# Nanobody variants against the thioredoxin domain of glutaredoxin-4

The target was the thioredoxin domain of monothiol glutaredoxin-4 from Schizosaccharomyces pombe.

Target sequence: SVEITFVEQFQEILQNGKEQIILLNFYAPWAAPCKQMNQVFDQFAKDTKNAVFLKIEAEKFSDIAESFDVNAVPLFVLIHGAKVLARISGANPQKLKAAIDEYIQ

Starting nanobody, numbered sequentially along the chain: QLQLVESGGGLVQAGGSLRLSCTASGSADLMGWFRQGPGKEREFVASIYVSSGTTYYVDSVKGRFTISRDNAKNTLYLQMNSLKSEDTAVYYCAAAQFSDDAVNLHWGKGTRVTVSS

Predicted structure:
Amino acid sequence: SVEITFVEQFQEILQNGKEQIILLNFYAPWAAPCKQMNQVFDQFAKDTKNAVFLKIEAEKFSDIAESFDVNAVPLFVLIHGAKVLARISGANPQKLKAAIDEYIQ
Amino acid sequence: QLQLVESGGGLVQAGGSLRLSCTASGSADLMGWFRQGPGKEREFVASIYVSSGTTYYVDSVKGRFTISRDNAKNTLYLQMNSLKSEDTAVYYCAAAQFSDDAVNLHWGKGTRVTVSS
């Protein structure tokens, strides 16, 4: 997975990847459910070839988080062509896997 | 809906002190301060676990800033000593409410701190 470290990086990935599925992971590094799900997310990224997996620290990138209405973490957002396909709230590995299987072939 | 209202920001000379306050309308499990300097991303400053009183600080403020809380007034404080120009930022009160599978995040509107040389 790719950790977002500055805003232009995020913008470029969205622009360059509009033909790909992009899965966003909004997280807080100190939050136990996020720590759990970041491990799961990284493993799913290794197992999935046809999508871009991004990690975004919601408190640091507050403008990005606000634009996606992030009020609780973890939040996973599936995007294709600047359209949100699904939002997966909370630390639920099976629900996240089901969304990946549904939208990413 | 948890409301957070900051106060205490202002203009201060380098080496000076300020105390920030944040009043919360309800309970939280973790409270803290973040700041956003000009042209920078928001960064963590300090936090306190409400039940245990355990505190954490970013390295750049250790020994200079103290986070504390008045439980009776539901008010969070940040005592800022030995201020540097690098401390210039909008300071945001933050609160987190824990559930089994998620953390709900809340922000205040911020209070501006300007440190002049």

All structures and binding outcomes described here were computed rather than measured.

## The CDR3 loop

Against the running best, initially the starting nanobody, the Asp101Val variant roughly tied on predicted affinity. Asp101, in the binder's CDR3 loop, had rested against target Ala91 and formed a backbone hydrogen bond with it. Valine kept the bond but lost the packing, and binder Ala96 slipped off target Trp30, apparently at little cost. Asp101 was retained.

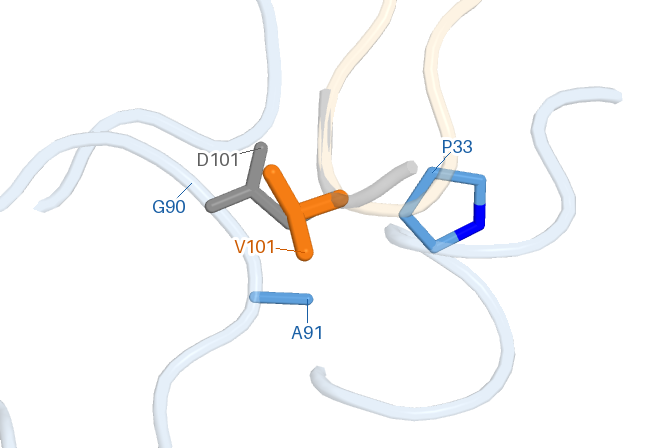
Asp101Val near target Pro33, Gly90 and Ala91, with the old side chain gray, the new one orange and target residues blue. Dashes in these pictures mark polar contacts in a single prediction; the text counts only contacts that most of the models share.

The Leu105Asn variant was expected to bind far more weakly than the running best. Leu105 had packed against target Trp30 and Val73 while its backbone hydrogen-bonded to target Asn71. With asparagine, no reliable complex emerged, suggesting that a polar amide was a poor partner for those hydrophobic side chains. Leucine stayed.

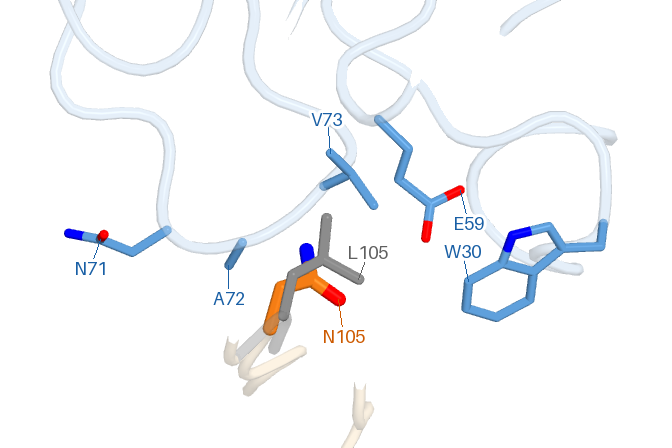
Leu105Asn laid onto the earlier design's pose, beside target Trp30, Asn71 and Val73.

Val103Trp, when placed in the running best, shifted predicted binding unfavorably and was dropped. Tryptophan preserved valine's packing against target Ala31 and Pro33 and its backbone hydrogen bond to target Val73, but not its contact with target Trp30. Binder Phe98 and Leu105 also left Trp30, which instead met binder framework residues Phe34, Phe44 and Ser47. The bulky ring probably forced a less favorable arrangement.

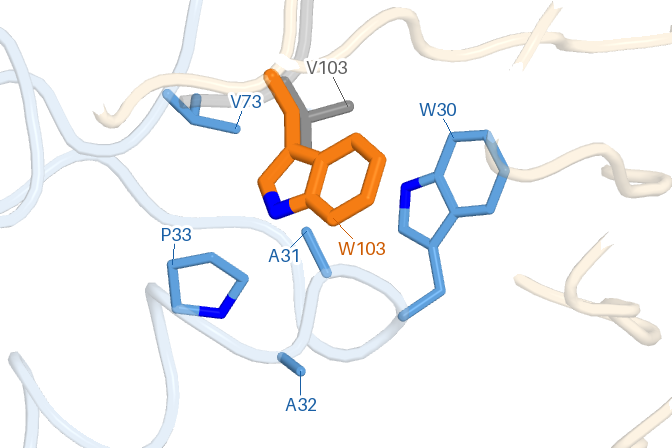
Val103Trp among target Trp30, Ala31, Pro33 and Val73.

## Beside target Asn71 to Pro74

Against the running best, the Asn104Lys variant won on predicted affinity and was carried forward. Both asparagine and lysine only grazed target Asn71 and Ala72, and elsewhere binder Glu41 lost its packing against target Lys60. These contacts did not explain the gain.

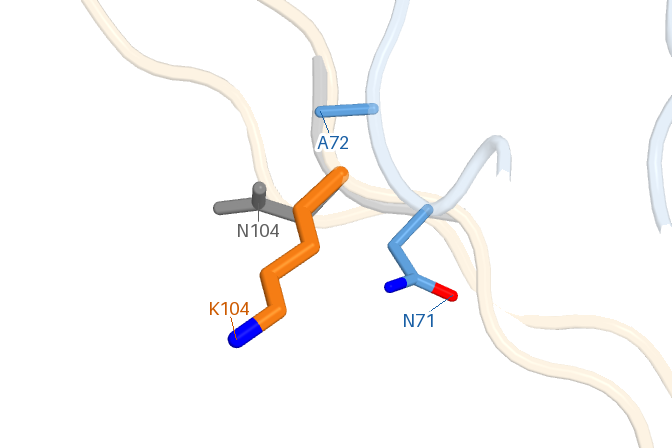
Asn104Lys beside target Asn71 and Ala72.

The Leu105Lys variant was expected to bind far more weakly than the running best, which now held Lys104. The model could not place this variant with confidence, and it was set aside. Lysine is long enough to cover leucine's site against target Trp30 and Val73, but burying its charge there was probably costly.

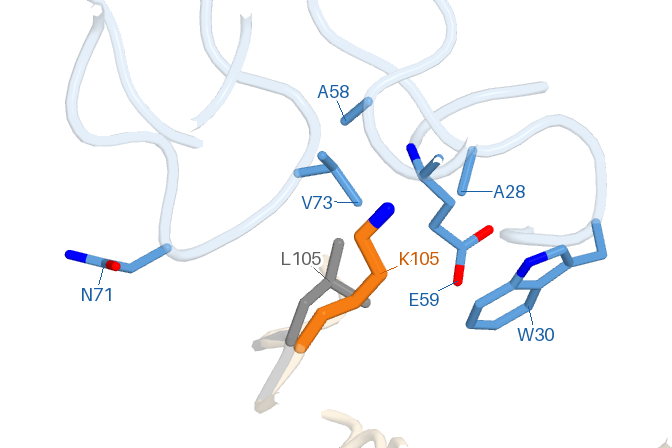
Leu105Lys superimposed on the earlier design's pose, near target Trp30, Glu59 and Val73.

Ala102Trp, when placed in the running best, shifted modelled binding favorably and was kept alongside Lys104. Alanine had lightly touched target Pro33, Val73, Pro74 and Gly90; tryptophan did the same and also reached target Ala72. Binder Asp101 stopped packing against target Ala91. The broad ring may have loosely covered this largely nonpolar patch, though such faint contacts left the explanation uncertain.

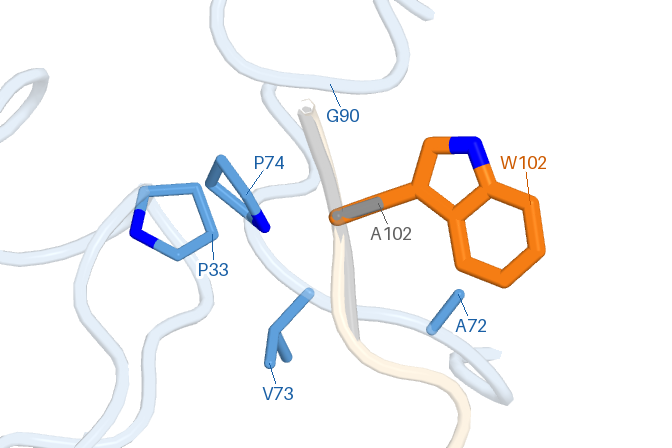
Ala102Trp near target Pro33, Ala72, Val73, Pro74 and Gly90.

Against that new running best, the Trp102Thr variant lost heavily on predicted affinity. Threonine traded the light contact with target Ala72 for one with target Ser89, and binder Asp101 settled back against target Ala91. A small polar side chain presumably covered the patch less well, but the contacts hardly accounted for so large a drop. Trp102 remained.

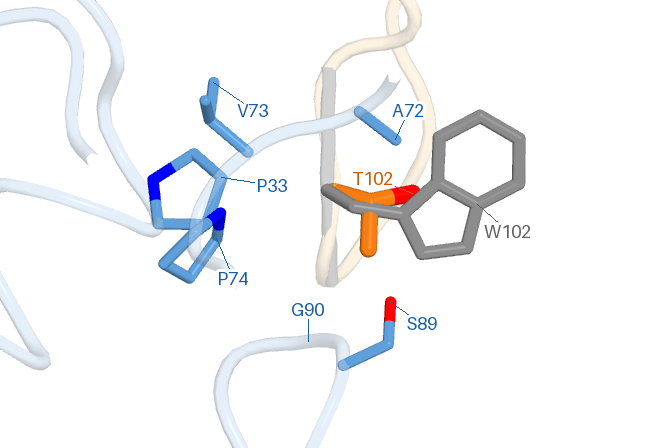
Trp102Thr near target Pro33, Ala72, Pro74 and Ser89.

## Around target Trp30 and Ala91

The Phe98His variant was expected to bind much more weakly than the running best. Phe98, earlier in CDR3, had lain against target Trp30, whereas histidine gave no dependable binding geometry. Its smaller, more polar ring likely made a poor substitute against the indole, and phenylalanine was kept.

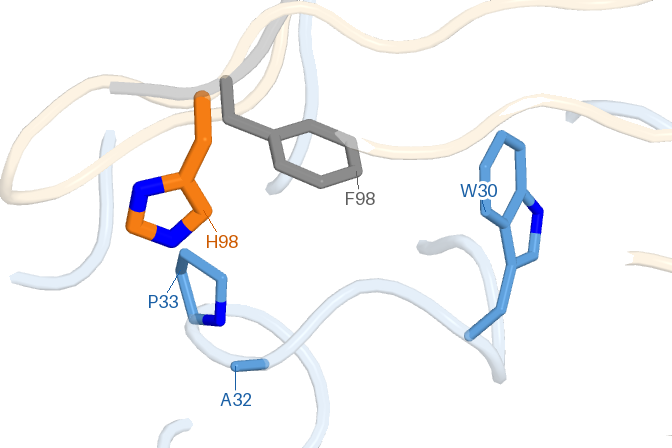
Phe98His beside target Trp30, Ala32 and Pro33.

Asp101Tyr, when placed in the running best, shifted computed binding unfavorably and was not adopted. Tyrosine made the same backbone hydrogen bond to target Ala91 as aspartate, and its ring added no packing. The contacts offered no clear cause for the decline.

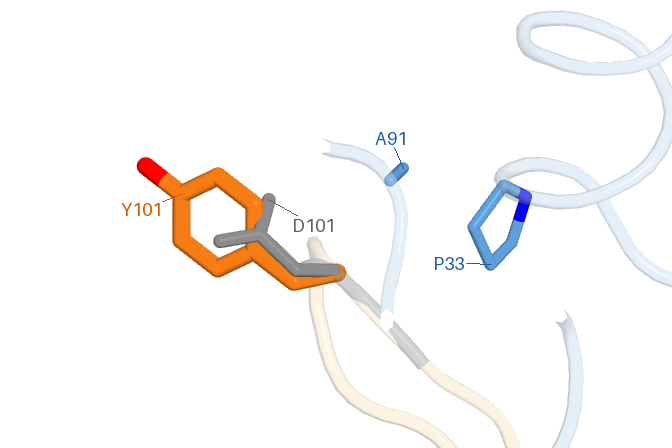
Asp101Tyr near target Pro33 and Ala91.

Against the running best, the Leu30Arg variant won on predicted affinity, and Arg30 joined Trp102 and Lys104. At this CDR1 position, both leucine and arginine packed against target Trp30. Arginine can lay its long chain and positively charged tip along an indole ring, which may have improved the contact, although that interaction was not established.

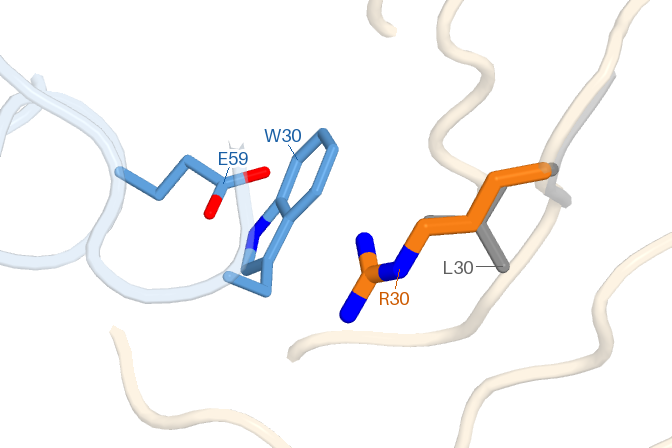
Binder mutation Leu30Arg beside target Trp30 and Glu59.

The Val103Phe variant was expected to bind far more weakly than the running best and was discarded. Valine had fitted against target Trp30, Ala31 and Pro33; phenylalanine yielded no trustworthy model of the complex. Together with Val103Trp, this suggested a hydrophobic site too tight for an aromatic ring.

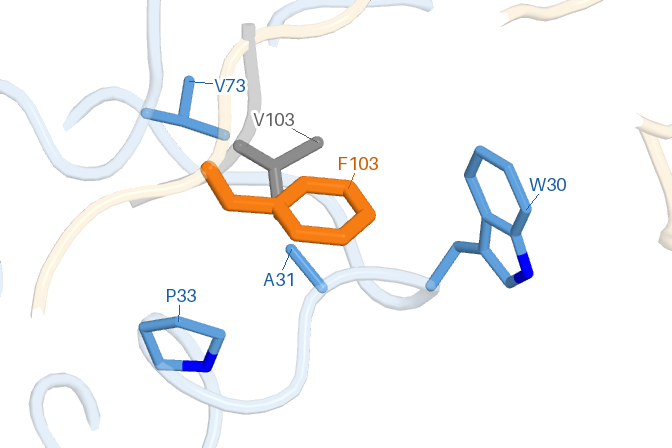
Val103Phe among target Trp30, Ala31, Pro33 and Val73.

Leu105Phe, when placed in the running best, left predicted binding about where it was. Phenylalanine maintained the packing against target Trp30 and Val73 and the backbone bond to target Asn71. It also reached target Glu59, while binder Glu41 regained target Lys60. This site seemed to accept a larger hydrophobic group without rewarding the added contacts, so Leu105 stayed.

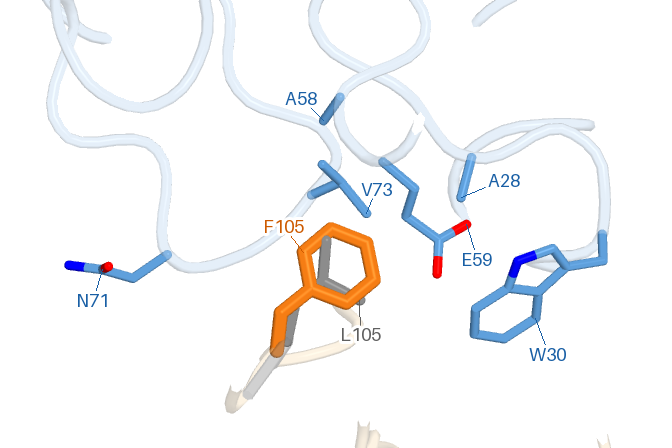
Leu105Phe among target Trp30, Glu59, Asn71 and Val73.

Against the running best, the Asp101Leu variant essentially tied on predicted affinity and was not carried forward. The backbone hydrogen bond to target Ala91 persisted. As with valine, removing the negative charge made little difference, consistent with a position that worked mainly through its backbone.

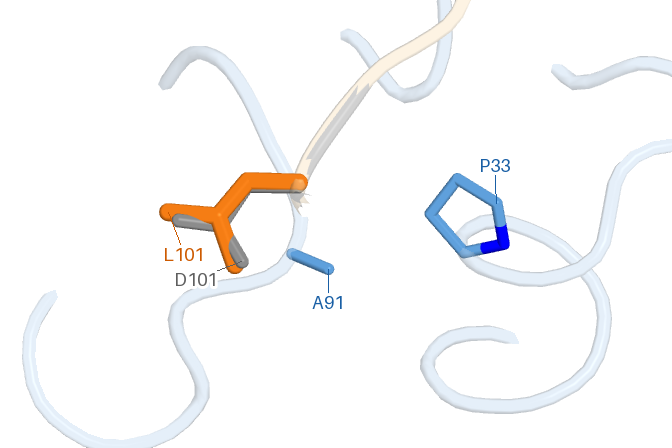
Asp101Leu near target Pro33 and Ala91.

The Phe98Gln variant was expected to bind far more weakly than the running best. Where phenylalanine had packed against target Trp30, glutamine only brushed it. Taken with the histidine result, this pointed to a need for a substantial nonpolar surface there, and Phe98 was retained.

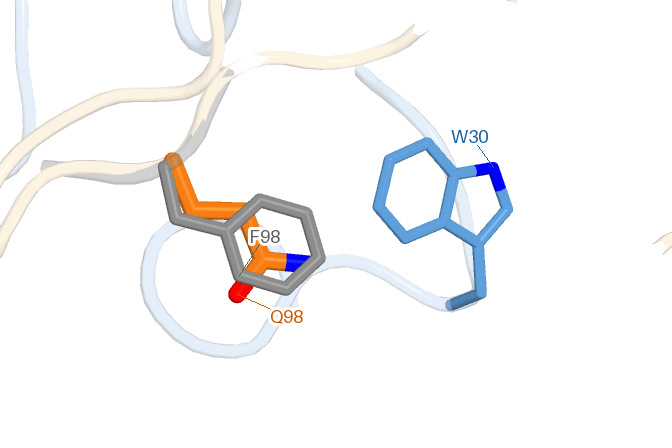
Phe98Gln beside target Trp30.

Asp101Gly, when placed in the running best, shifted modelled binding sharply for the worse and was rejected. The backbone bond to target Ala91 survived, but the one between binder framework residue Arg42 and target Lys60 disappeared. Since valine and leucine had been tolerated, glycine's flexibility was a likelier cause than the missing charge: a looser loop may have unsettled the wider interface.

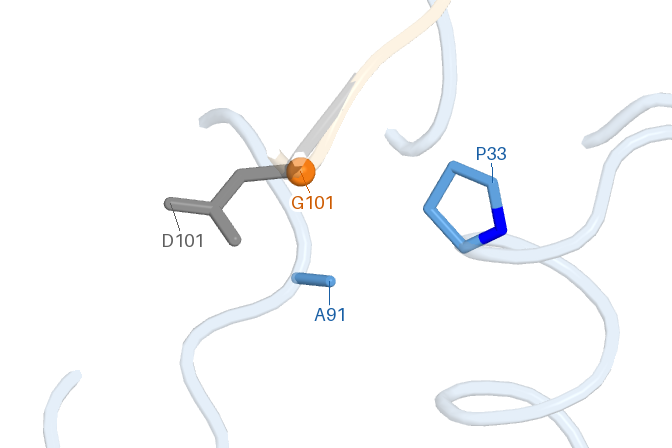
Asp101Gly near target Pro33 and Ala91.

Against the running best, the Arg30Val variant lost on predicted affinity. Arginine had lain against target Trp30, but valine made no lasting contact with the target. Binder Val103 also lost its packing against target Ala31, as did binder Leu105 against target Trp30. Valine was probably too short to reach the ring that both leucine and arginine had met, and arginine was kept.

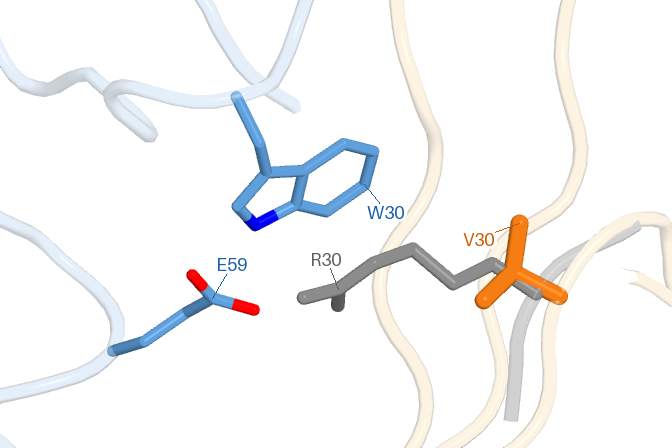
Binder mutation Arg30Val beside target Trp30 and Glu59.

The Leu105Asp variant was expected to bind much more weakly than the running best, so leucine again stayed. No convincing bound arrangement was found. Aspartate would have replaced the hydrophobic packing against target Trp30 and Val73 with a negative charge near target Glu59, a likely mismatch in line with the other polar substitutions here.

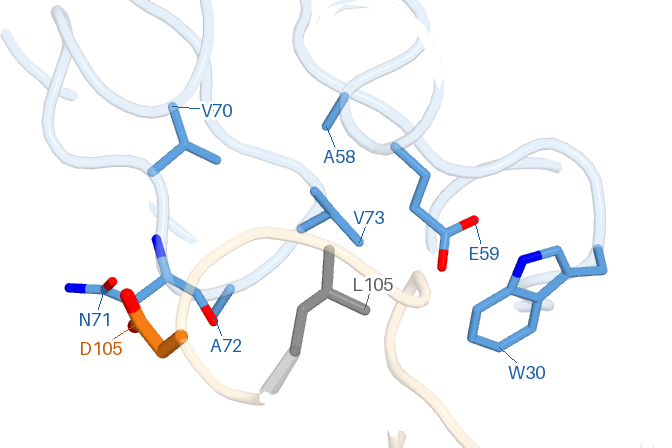
Leu105Asp overlaid on the earlier design's pose, near target Trp30, Glu59, Asn71 and Val73.

## The whole interface

The overall best design carried Leu30Arg, Ala102Trp and Asn104Lys. It ranked far above the starting nanobody in predicted binding, and its interface was modelled with confidence.

Final sequence: QLQLVESGGGLVQAGGSLRLSCTASGSADRMGWFRQGPGKEREFVASIYVSSGTTYYVDSVKGRFTISRDNAKNTLYLQMNSLKSEDTAVYYCAAAQFSDDWVKLHWGKGTRVTVSS

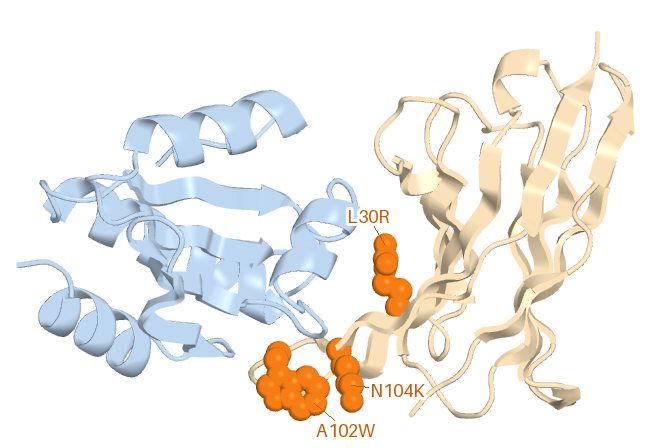
The final complex, with the target pale blue, the binder pale orange and the side chains that differ from the start as orange spheres.

The predictions favored a binder that surrounded target Trp30, here with Arg30, Ala96, Phe98, Val103 and Leu105. Backbone hydrogen bonds joined binder positions 101, 103 and 105 to target Ala91, Val73 and Asn71, respectively. Untested framework residues completed the interface: binder Phe34 and Trp107 met target Glu59, binder Glu41 met target Phe61, and binder Arg42 engaged target Lys60 and Ser62.

On the binder, the predictions favored a long side chain at position 30, preferably arginine, along with phenylalanine at 98, compact valine at 103, and hydrophobic leucine or phenylalanine at 105. Tryptophan at 102 and lysine at 104 were preferred despite their light contacts, while 101 accepted aspartate, valine or leucine. The predictions weighed against polar replacements at 98, polar or charged ones at 105, aromatic rings at 103, valine at 30, threonine at 102, and tyrosine or especially glycine at 101.